User: How does this minibinder sit on its target, a lipocalin-like protein from Christiangramia?

Target: MRKLIILFVASIFLSSCSSSDDSLLIVDLTVDSLSGTWKMTDAYVSPGGETTWQTVENGREYTFSPNGNFNATQDECPTGTYNLDLDENTLSFTCTNDTESMRSFRVVSITESEMEISYIGCIEACIYRYRKQ

Starting binder: GAWREHLRRQEAYKAFAAELFAGFFEEYPDEENPDALVAALFEENLATLREITGVSDDYIRYLFRGRFDYYYKEFLEARQ

The two are predicted to dock like this:
Amino acid sequence: MRKLIILFVASIFLSSCSSSDDSLLIVDLTVDSLSGTWKMTDAYVSPGGETTWQTVENGREYTFSPNGNFNATQDECPTGTYNLDLDENTLSFTCTNDTESMRSFRVVSITESEMEISYIGCIEACIYRYRKQ
Amino acid sequence: GAWREHLRRQEAYKAFAAELFAGFFEEYPDEENPDALVAALFEENLATLREITGVSDDYIRYLFRGRFDYYYKEFLEARQ
Repeated sequence: MRKLIILFVASIFLSSCSSSDDSLLIVDLTVDSLSGTWKMTDAYVSPGGETTWQTVENGREYTFSPNGNFNATQDECPTGTYNLDLDENTLSFTCTNDTESMRSFRVVSITESEMEISYIGCIEACIYRYRKQ
Repeated sequence: GAWREHLRRQEAYKAFAAELFAGFFEEYPDEENPDALVAALFEENLATLREITGVSDDYIRYLFRGRFDYYYKEFLEARQ
């Protein structure tokens, strides 16, 4: 019966939609959700107007410890401390042995495996995607 | 905090640039080689851009060129 085949196809489509909806759930930004190692995978950097996301090969890694320490690869600030402002969802760095260099980001979104952050110093757009290792 | 001040600077810069370049395109609607005119416009407005953005002249120059190129592309497309 051809009607039975049509019902089968409809069930398959519903399963696909459900599977797509389960990919990545946004969680709250906390020391626990942030803790771990994150590798940059994409960057959206615009001098003005719209641009495109660019894949980052062998991107920088941040490791955030629950005690408030961080370390980074491929960065002029390889170790230091971090601070979370949970009212504004911002992440700030203070480099080891640096008295004045601060870098701050808005955490746009965070899941169990991915994080998107926006640089608070970029007049246009400087947005970066990280994947948890 | 720092995020709200950041948003304020972004909005002020975007609003200023939007008005400035709209005026530029009204004054020079048929200009095919705008580079020298855009460079002059940058120099005329650099002091204001410093106050709005609070960043270095070199970074402002980079931003100004990028925003102009974006609006110029839109301007040319809208006239088709």

Reply: All structures and binding changes here are computed predictions, with no measurement to confirm them.

The binder's N-terminus meets target Glu88, with hydrogen bonds from the backbone of Gly1 and Trp3 and a salt bridge from Arg4. Further along helix 1, His6 lies against target Ile120 and Cys122. Binder Gln10 and Tyr59 hydrogen-bond to the backbone of the target loop around Ile123, whose side chain is surrounded by binder Tyr13, Thr53, Val55 and Leu63. On helix 3, Arg67 pairs with target Glu124, while Tyr62 and Tyr70 lie along another target loop, Pro47 to Glu50.

User: Taking each swap on the parent sequence, meaning the best binder so far, what does tryptophan 3 to phenylalanine do?

Reply: It gives a predicted loss. Trp3 in helix 1 rests against target Glu88, Arg106 and Ile120, and with Phe3 the binder cannot be placed reliably. The smaller ring probably covers too little of that patch.

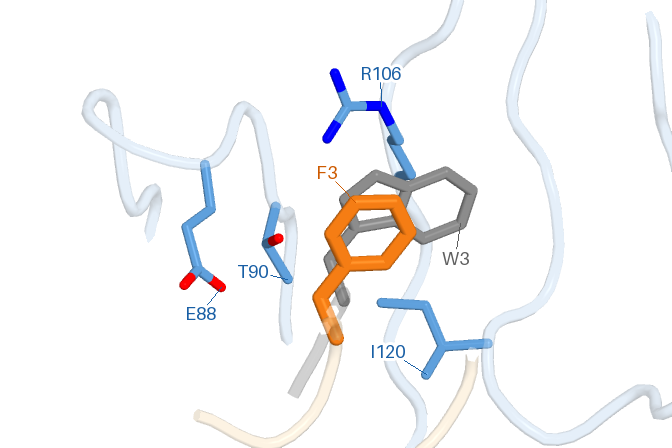
Tryptophan 3 to phenylalanine near target Glu88, Arg106 and Ile120, with the old side chain gray, the new one orange and target residues blue. Dashes in these pictures mark polar contacts in a single prediction; the text counts only contacts that most of the models share.

User: What about alanine 2 to aspartate?

Reply: Predicted affinity falls sharply. Ala2 only grazes target Glu88 and Ile120, and the variant has no dependable binding model. A carboxylate would plausibly be repelled by the glutamate and be a poor partner for the isoleucine.

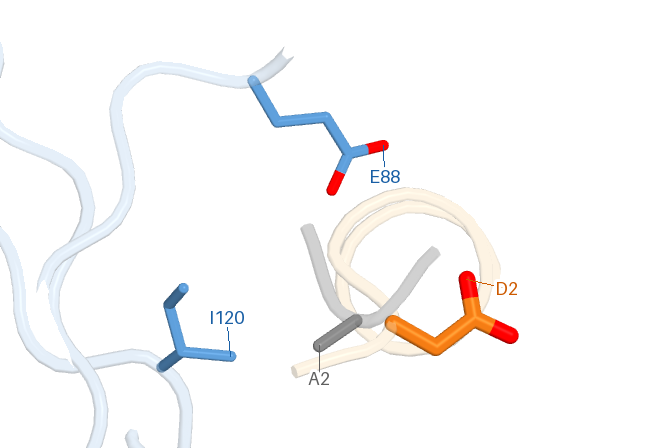
Alanine 2 to aspartate, overlaid on the parent's pose near target Glu88 and Ile120.

User: And alanine 2 to leucine?

Reply: That is a predicted gain, and this variant becomes the parent sequence. Leu2 reaches target Ile120, which alanine hardly does, and the backbones of binder Leu2 and Arg4 now hydrogen-bond to target Glu88. A moderately sized nonpolar side chain may help seat the start of the helix, where free backbone NH groups suit a carboxylate.

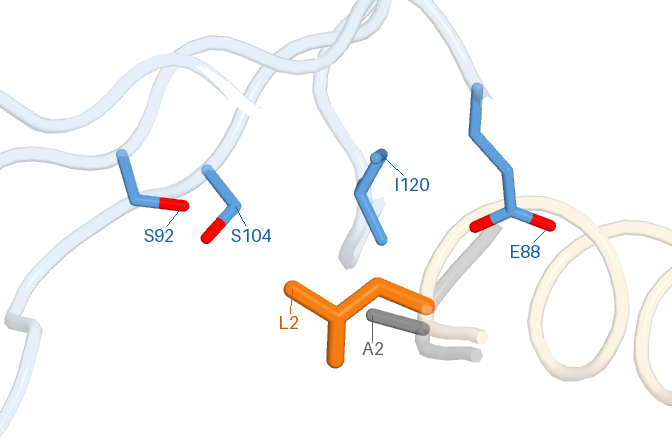
Alanine 2 to leucine, with target Glu88, Ser92, Ser104 and Ile120.

User: How does glutamine 10 to lysine fare?

Reply: It is disfavored by the calculation. Gln10 in helix 1 hydrogen-bonds to the backbone of target Cys122, Ile123 and Glu124 and leans against Ile123. Lys10 keeps the bonds to Ile123 and Glu124, but loses the Cys122 bond and the packing. Glutamine's amide, which both donates and accepts hydrogen bonds, may fit this loop better than an amine that only donates.

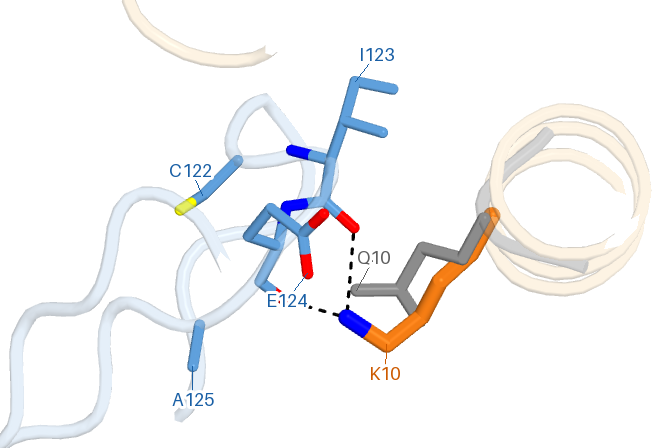
Glutamine 10 to lysine beside target Cys122, Ile123 and Glu124.

User: What happens with tyrosine 59 to arginine?

Reply: The result is a large predicted loss. Tyr59 in helix 3 hydrogen-bonds to the backbone of target Ile123, and the Arg59 variant yields no trustworthy arrangement. Arginine can donate hydrogen bonds, but a flexible, charged chain is probably a poor stand-in for a rigid ring holding a hydroxyl in place.

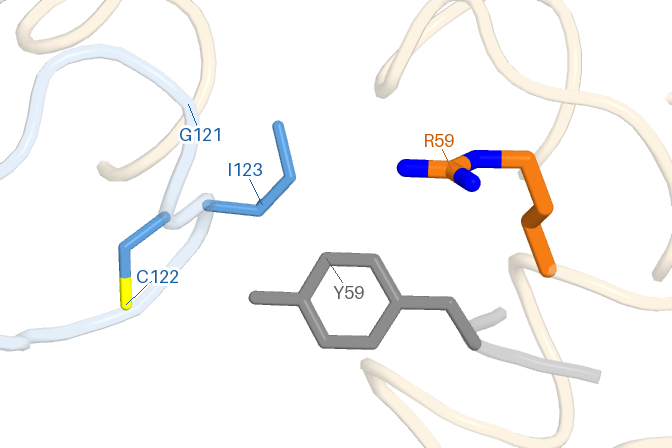
Tyrosine 59 to arginine, superimposed on the parent's pose by target Gly121, Cys122 and Ile123.

User: What of leucine 2 to phenylalanine?

Reply: This is predicted to be strongly deleterious. Leu2 touches target Ile120 and bonds through its backbone to Glu88, whereas Phe2 leaves the binder's position uncertain. Both are hydrophobic, so shape is the likelier issue: a broad, flat ring may not fit where leucine does.

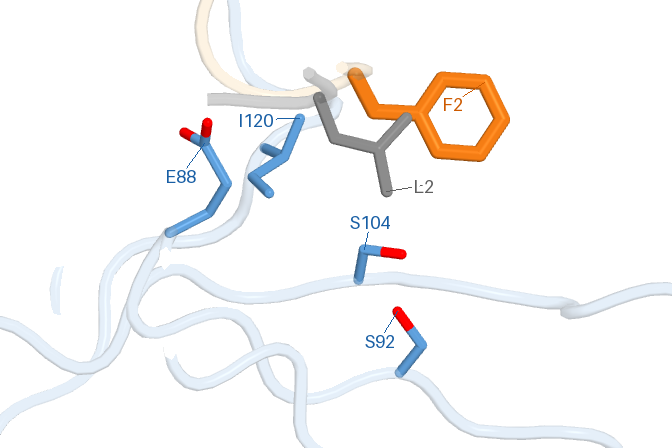
Leucine 2 to phenylalanine among target Glu88, Ser92, Ser104 and Ile120.

User: And tyrosine 59 to histidine?

Reply: Predicted affinity drops steeply, and no reliable complex emerges. Histidine offers a ring and hydrogen-bonding atoms, but it is shorter and probably cannot reach the target Ile123 backbone as tyrosine's hydroxyl does. Together with the arginine variant, this suggests that reach and geometry both matter.

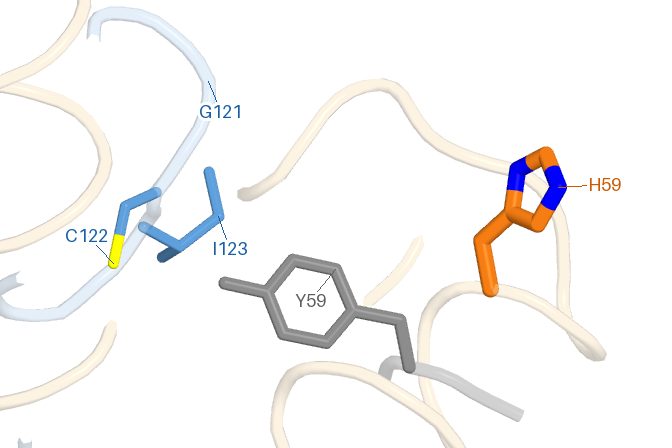
Tyrosine 59 to histidine, laid over the parent's pose near target Cys122 and Ile123.

User: What does glycine 1 to alanine do?

Reply: The calculation strongly disfavors it. In the parent sequence, Gly1 at the binder's tip only brushes target Glu88, and with Ala1 the docking is uncertain. So slight a contact does not explain the outcome, though glycine's backbone freedom might help the following residues meet Glu88.

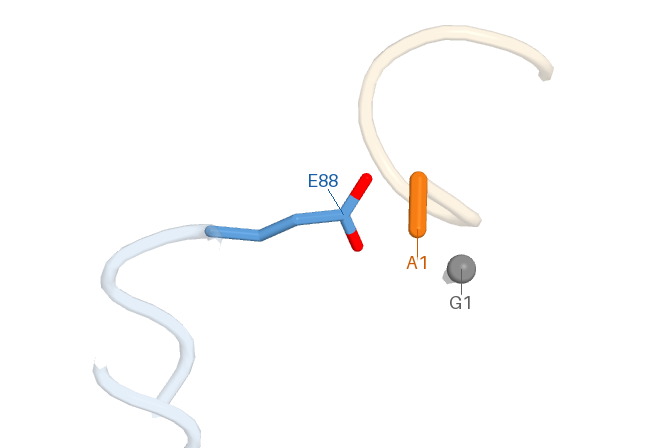
Glycine 1 to alanine, overlaid on the parent's pose beside target Glu88.

User: How about glutamine 10 to asparagine?

Reply: It brings a large predicted loss, with no credible placement of the binder. Asparagine keeps the amide but is one methylene shorter, which probably leaves it short of the target backbone from Cys122 to Glu124. Length appears to matter here as well as chemistry.

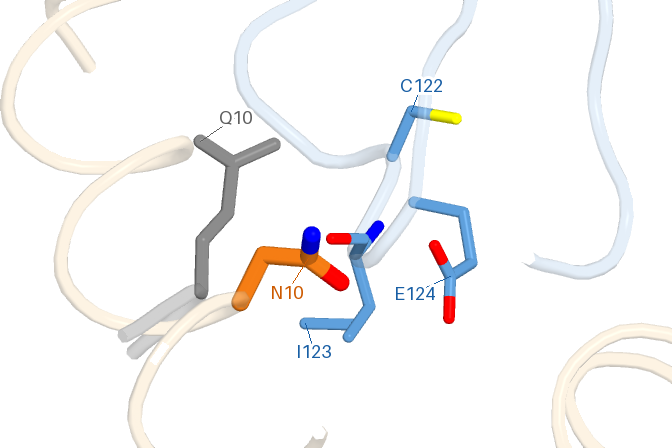
Glutamine 10 to asparagine, set on the parent's pose with target Cys122, Ile123 and Glu124.

User: And arginine 67 to glutamine?

Reply: That variant is far inferior by the score. Arg67 in helix 3 forms a salt bridge with target Glu124, which neutral glutamine cannot make, and the modelled complex becomes unreliable. The charge pair likely helps hold this helix in place.

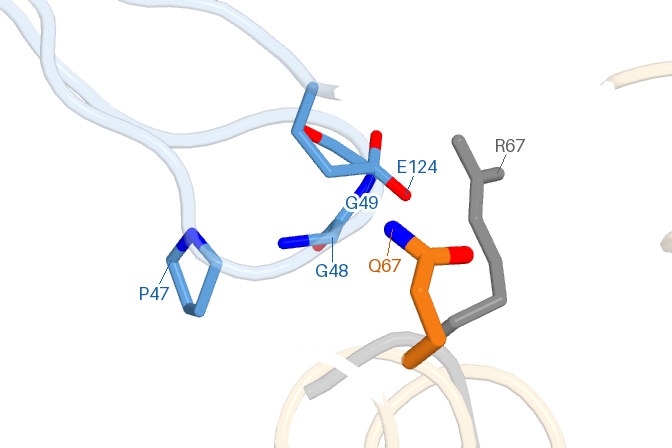
Arginine 67 to glutamine, superimposed on the parent's pose near target Gly48, Gly49 and Glu124.

User: What comes of glycine 66 to tyrosine?

Reply: Predicted affinity falls. Gly66 in helix 3 makes only glancing contact with target Pro47 and Gly48, while Tyr66 presses against both. Binder Leu63 also gains contact with Pro47, but Tyr70 loses Gly48 and Leu2 loses Ile120. The added bulk may shift how the helix meets the loop.

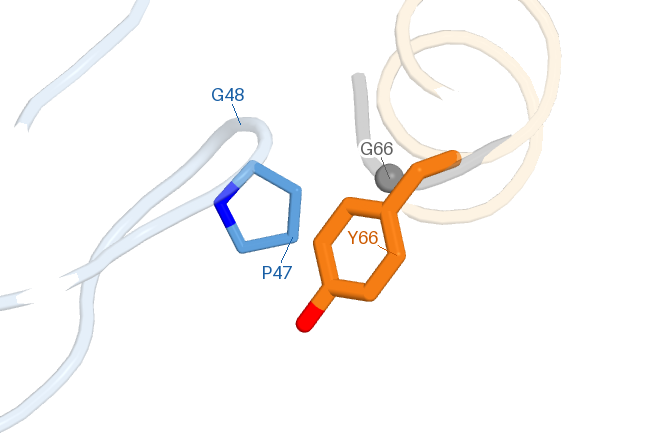
Glycine 66 to tyrosine next to target Pro47 and Gly48.

User: What about threonine 53 to leucine?

Reply: The swap is predicted to be deleterious. Either side chain at this helix 2 position touches target Ile123. With leucine, binder Arg9 gains contact with Ile123 but Val55 loses it, and the Leu2 contact with Ile120 and the Gln10 bond to Cys122 disappear. The larger side chain may crowd the pocket around Ile123.

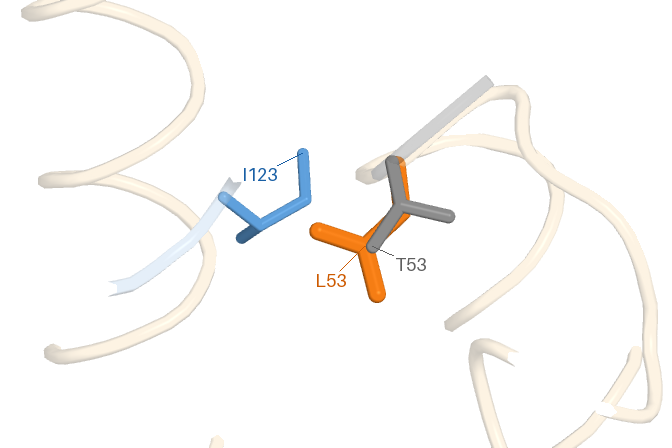
Threonine 53 to leucine beside target Ile123.

User: And arginine 67 to lysine?

Reply: This is a predicted loss, though milder than with glutamine. Lys67 keeps the salt bridge to target Glu124 and adds contact with Gly48. Positive charge therefore seems to supply part of what is needed, while arginine's flat guanidinium may engage the carboxylate better.

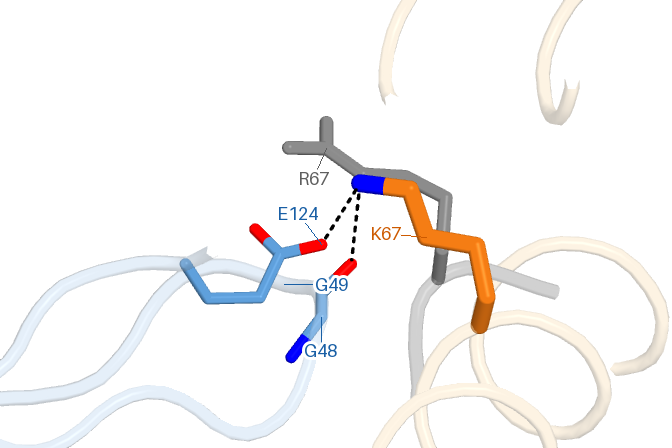
Arginine 67 to lysine, with target Gly48, Gly49 and Glu124.

User: How does glycine 66 to alanine do?

Reply: It is inferior by the score. Ala66 makes fuller contact with target Pro47 than glycine does, and binder His6 gains a hydrogen bond to the Gly121 backbone. However, binder Tyr70 loses Gly48, as it does with Tyr66. Although alanine usually suits helices, even a methyl group may hinder the close approach to this loop.

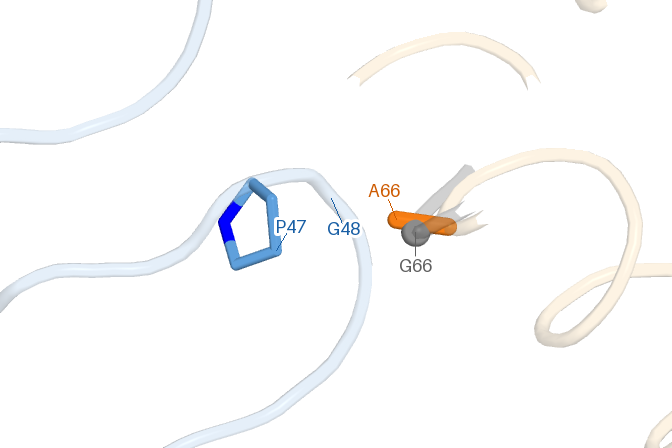
Glycine 66 to alanine near target Pro47 and Gly48.

User: What is the effect of leucine 2 to tyrosine?

Reply: A large loss is predicted. Leucine's contacts with target Glu88 and Ile120 give way to a complex too uncertain to interpret. This echoes phenylalanine and suggests that an aromatic ring fits poorly here, with or without a hydroxyl.

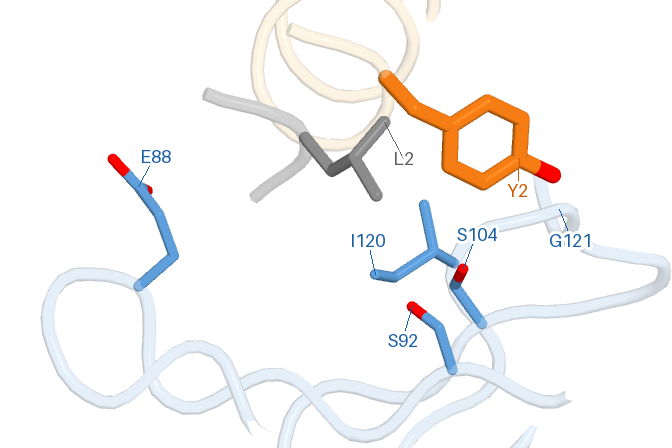
Leucine 2 to tyrosine among target Glu88, Ser92, Ser104, Ile120 and Gly121.

User: And leucine 2 to lysine?

Reply: Predicted affinity falls a long way. Lys2 retains the backbone bond to target Glu88 and the contact with Ile120, and adds hydrogen bonds to target Ser92, Ser101 and Ser104. These contacts do not account for the result. One possibility is that the new bonds fail to repay the cost of stripping water from a charged amine.

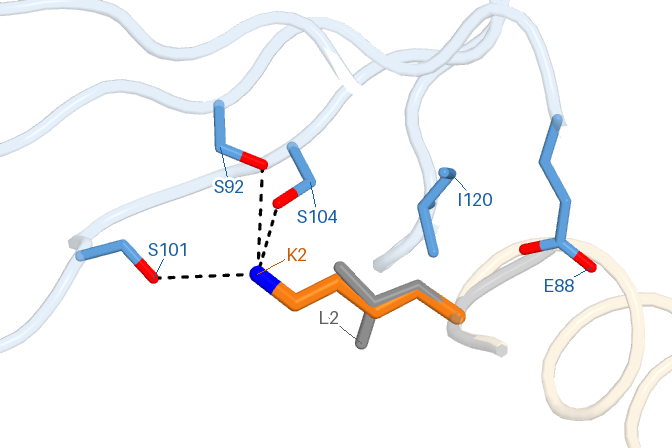
Leucine 2 to lysine, with target Glu88, Ser92, Ser101, Ser104 and Ile120.

User: What does leucine 63 to isoleucine do?

Reply: It is predicted to be beneficial, and the variant becomes the parent sequence. Both isomers sit against target Ile123 and Glu124 from helix 3, so the contact changes lie elsewhere. Binder Tyr59 now nestles against target Cys122 and Ile123, and His6 bonds to the Gly121 backbone, while Leu2 loses Ile120 and Gln10 loses its Cys122 bond. Branching nearer the backbone may let the neighboring residues settle more snugly around the loop.

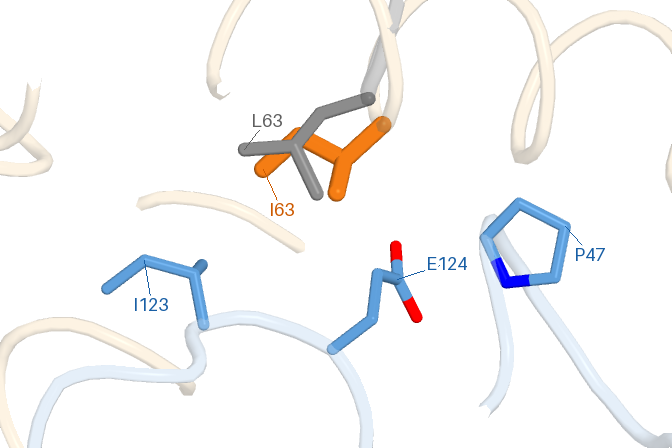
Leucine 63 to isoleucine near target Pro47, Ile123 and Glu124.

User: How about tyrosine 62 to methionine?

Reply: That is predicted to be neutral, so the parent sequence keeps its tyrosine. Tyr62 in helix 3 lies against target Pro47, which Met62 scarcely reaches. Meanwhile binder Trp3 gains contact with target Ser118, and Gln10 recovers its Cys122 bond. Either these changes offset each other or the proline contact contributes little.

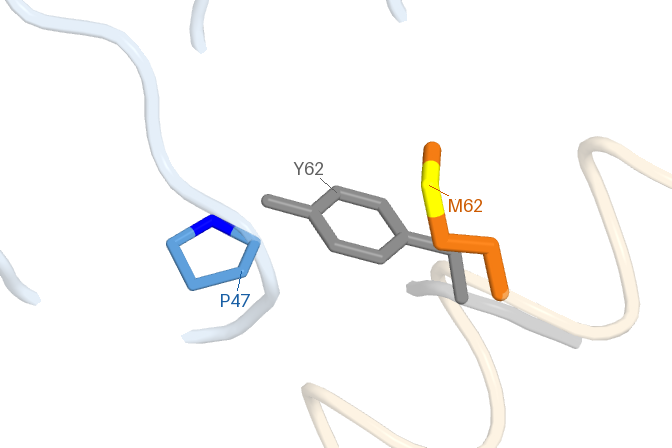
Tyrosine 62 to methionine beside target Pro47.

User: And glutamine 10 to tryptophan?

Reply: It is heavily disfavored by the calculation. In the parent sequence, Gln10 bonds to the backbone of target Ile123 and Glu124, and with Trp10 the binder finds no convincing position. The bulky indole probably neither fits the space nor reproduces the amide's bonds.

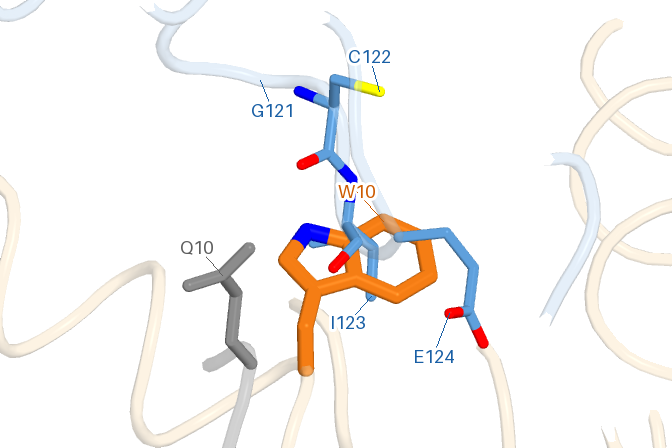
Glutamine 10 to tryptophan, laid over the parent's pose along target Gly121 to Glu124.

User: Which design comes out best overall?

Reply: The one combining alanine 2 to leucine with leucine 63 to isoleucine. It shows a large predicted gain over the start, and its interface is modelled with confidence.

Its sequence: GLWREHLRRQEAYKAFAAELFAGFFEEYPDEENPDALVAALFEENLATLREITGVSDDYIRYIFRGRFDYYYKEFLEARQ

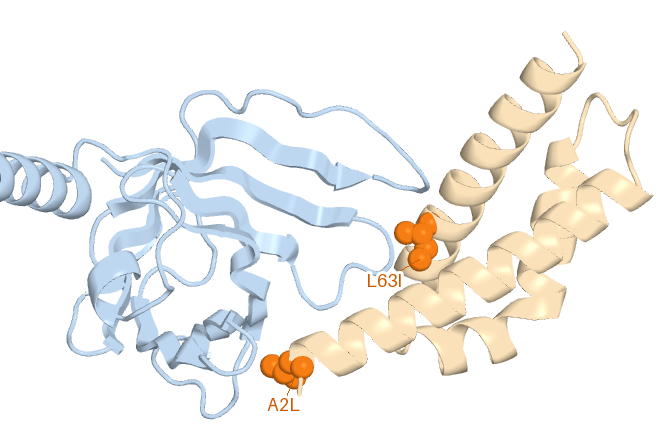
The whole final complex, with the target pale blue, the binder pale orange and the side chains that differ from the start as orange spheres.

User: What does this target want from a binder?

Reply: At target Glu88, the predictions favor a helix start that offers backbone hydrogen bonds, with glycine at binder position 1, leucine at 2 and tryptophan at 3, the last also covering target Arg106 and Ile120. Leucine's advantage may lie in seating that backbone, since its own Ile120 contact is absent from the best design.

Around target Ile123, they favor Gln10 and Tyr59 for bonding to the loop backbone, with compact Thr53 and Ile63 alongside. Target Glu124 is best matched by arginine at 67, and the Pro47 loop by glycine at 66, while position 62 tolerates methionine. Binder Arg4, His6, Tyr13, Val55 and Tyr70 also line the interface, but no variant tests them.

The predictions argue against charged or aromatic residues at 2, a smaller ring at 3, replacing Gln10 or Tyr59, removing the charge at 67, and adding bulk at 1, 53 or 66. On this target, close fit appears to count for more than extra contacts.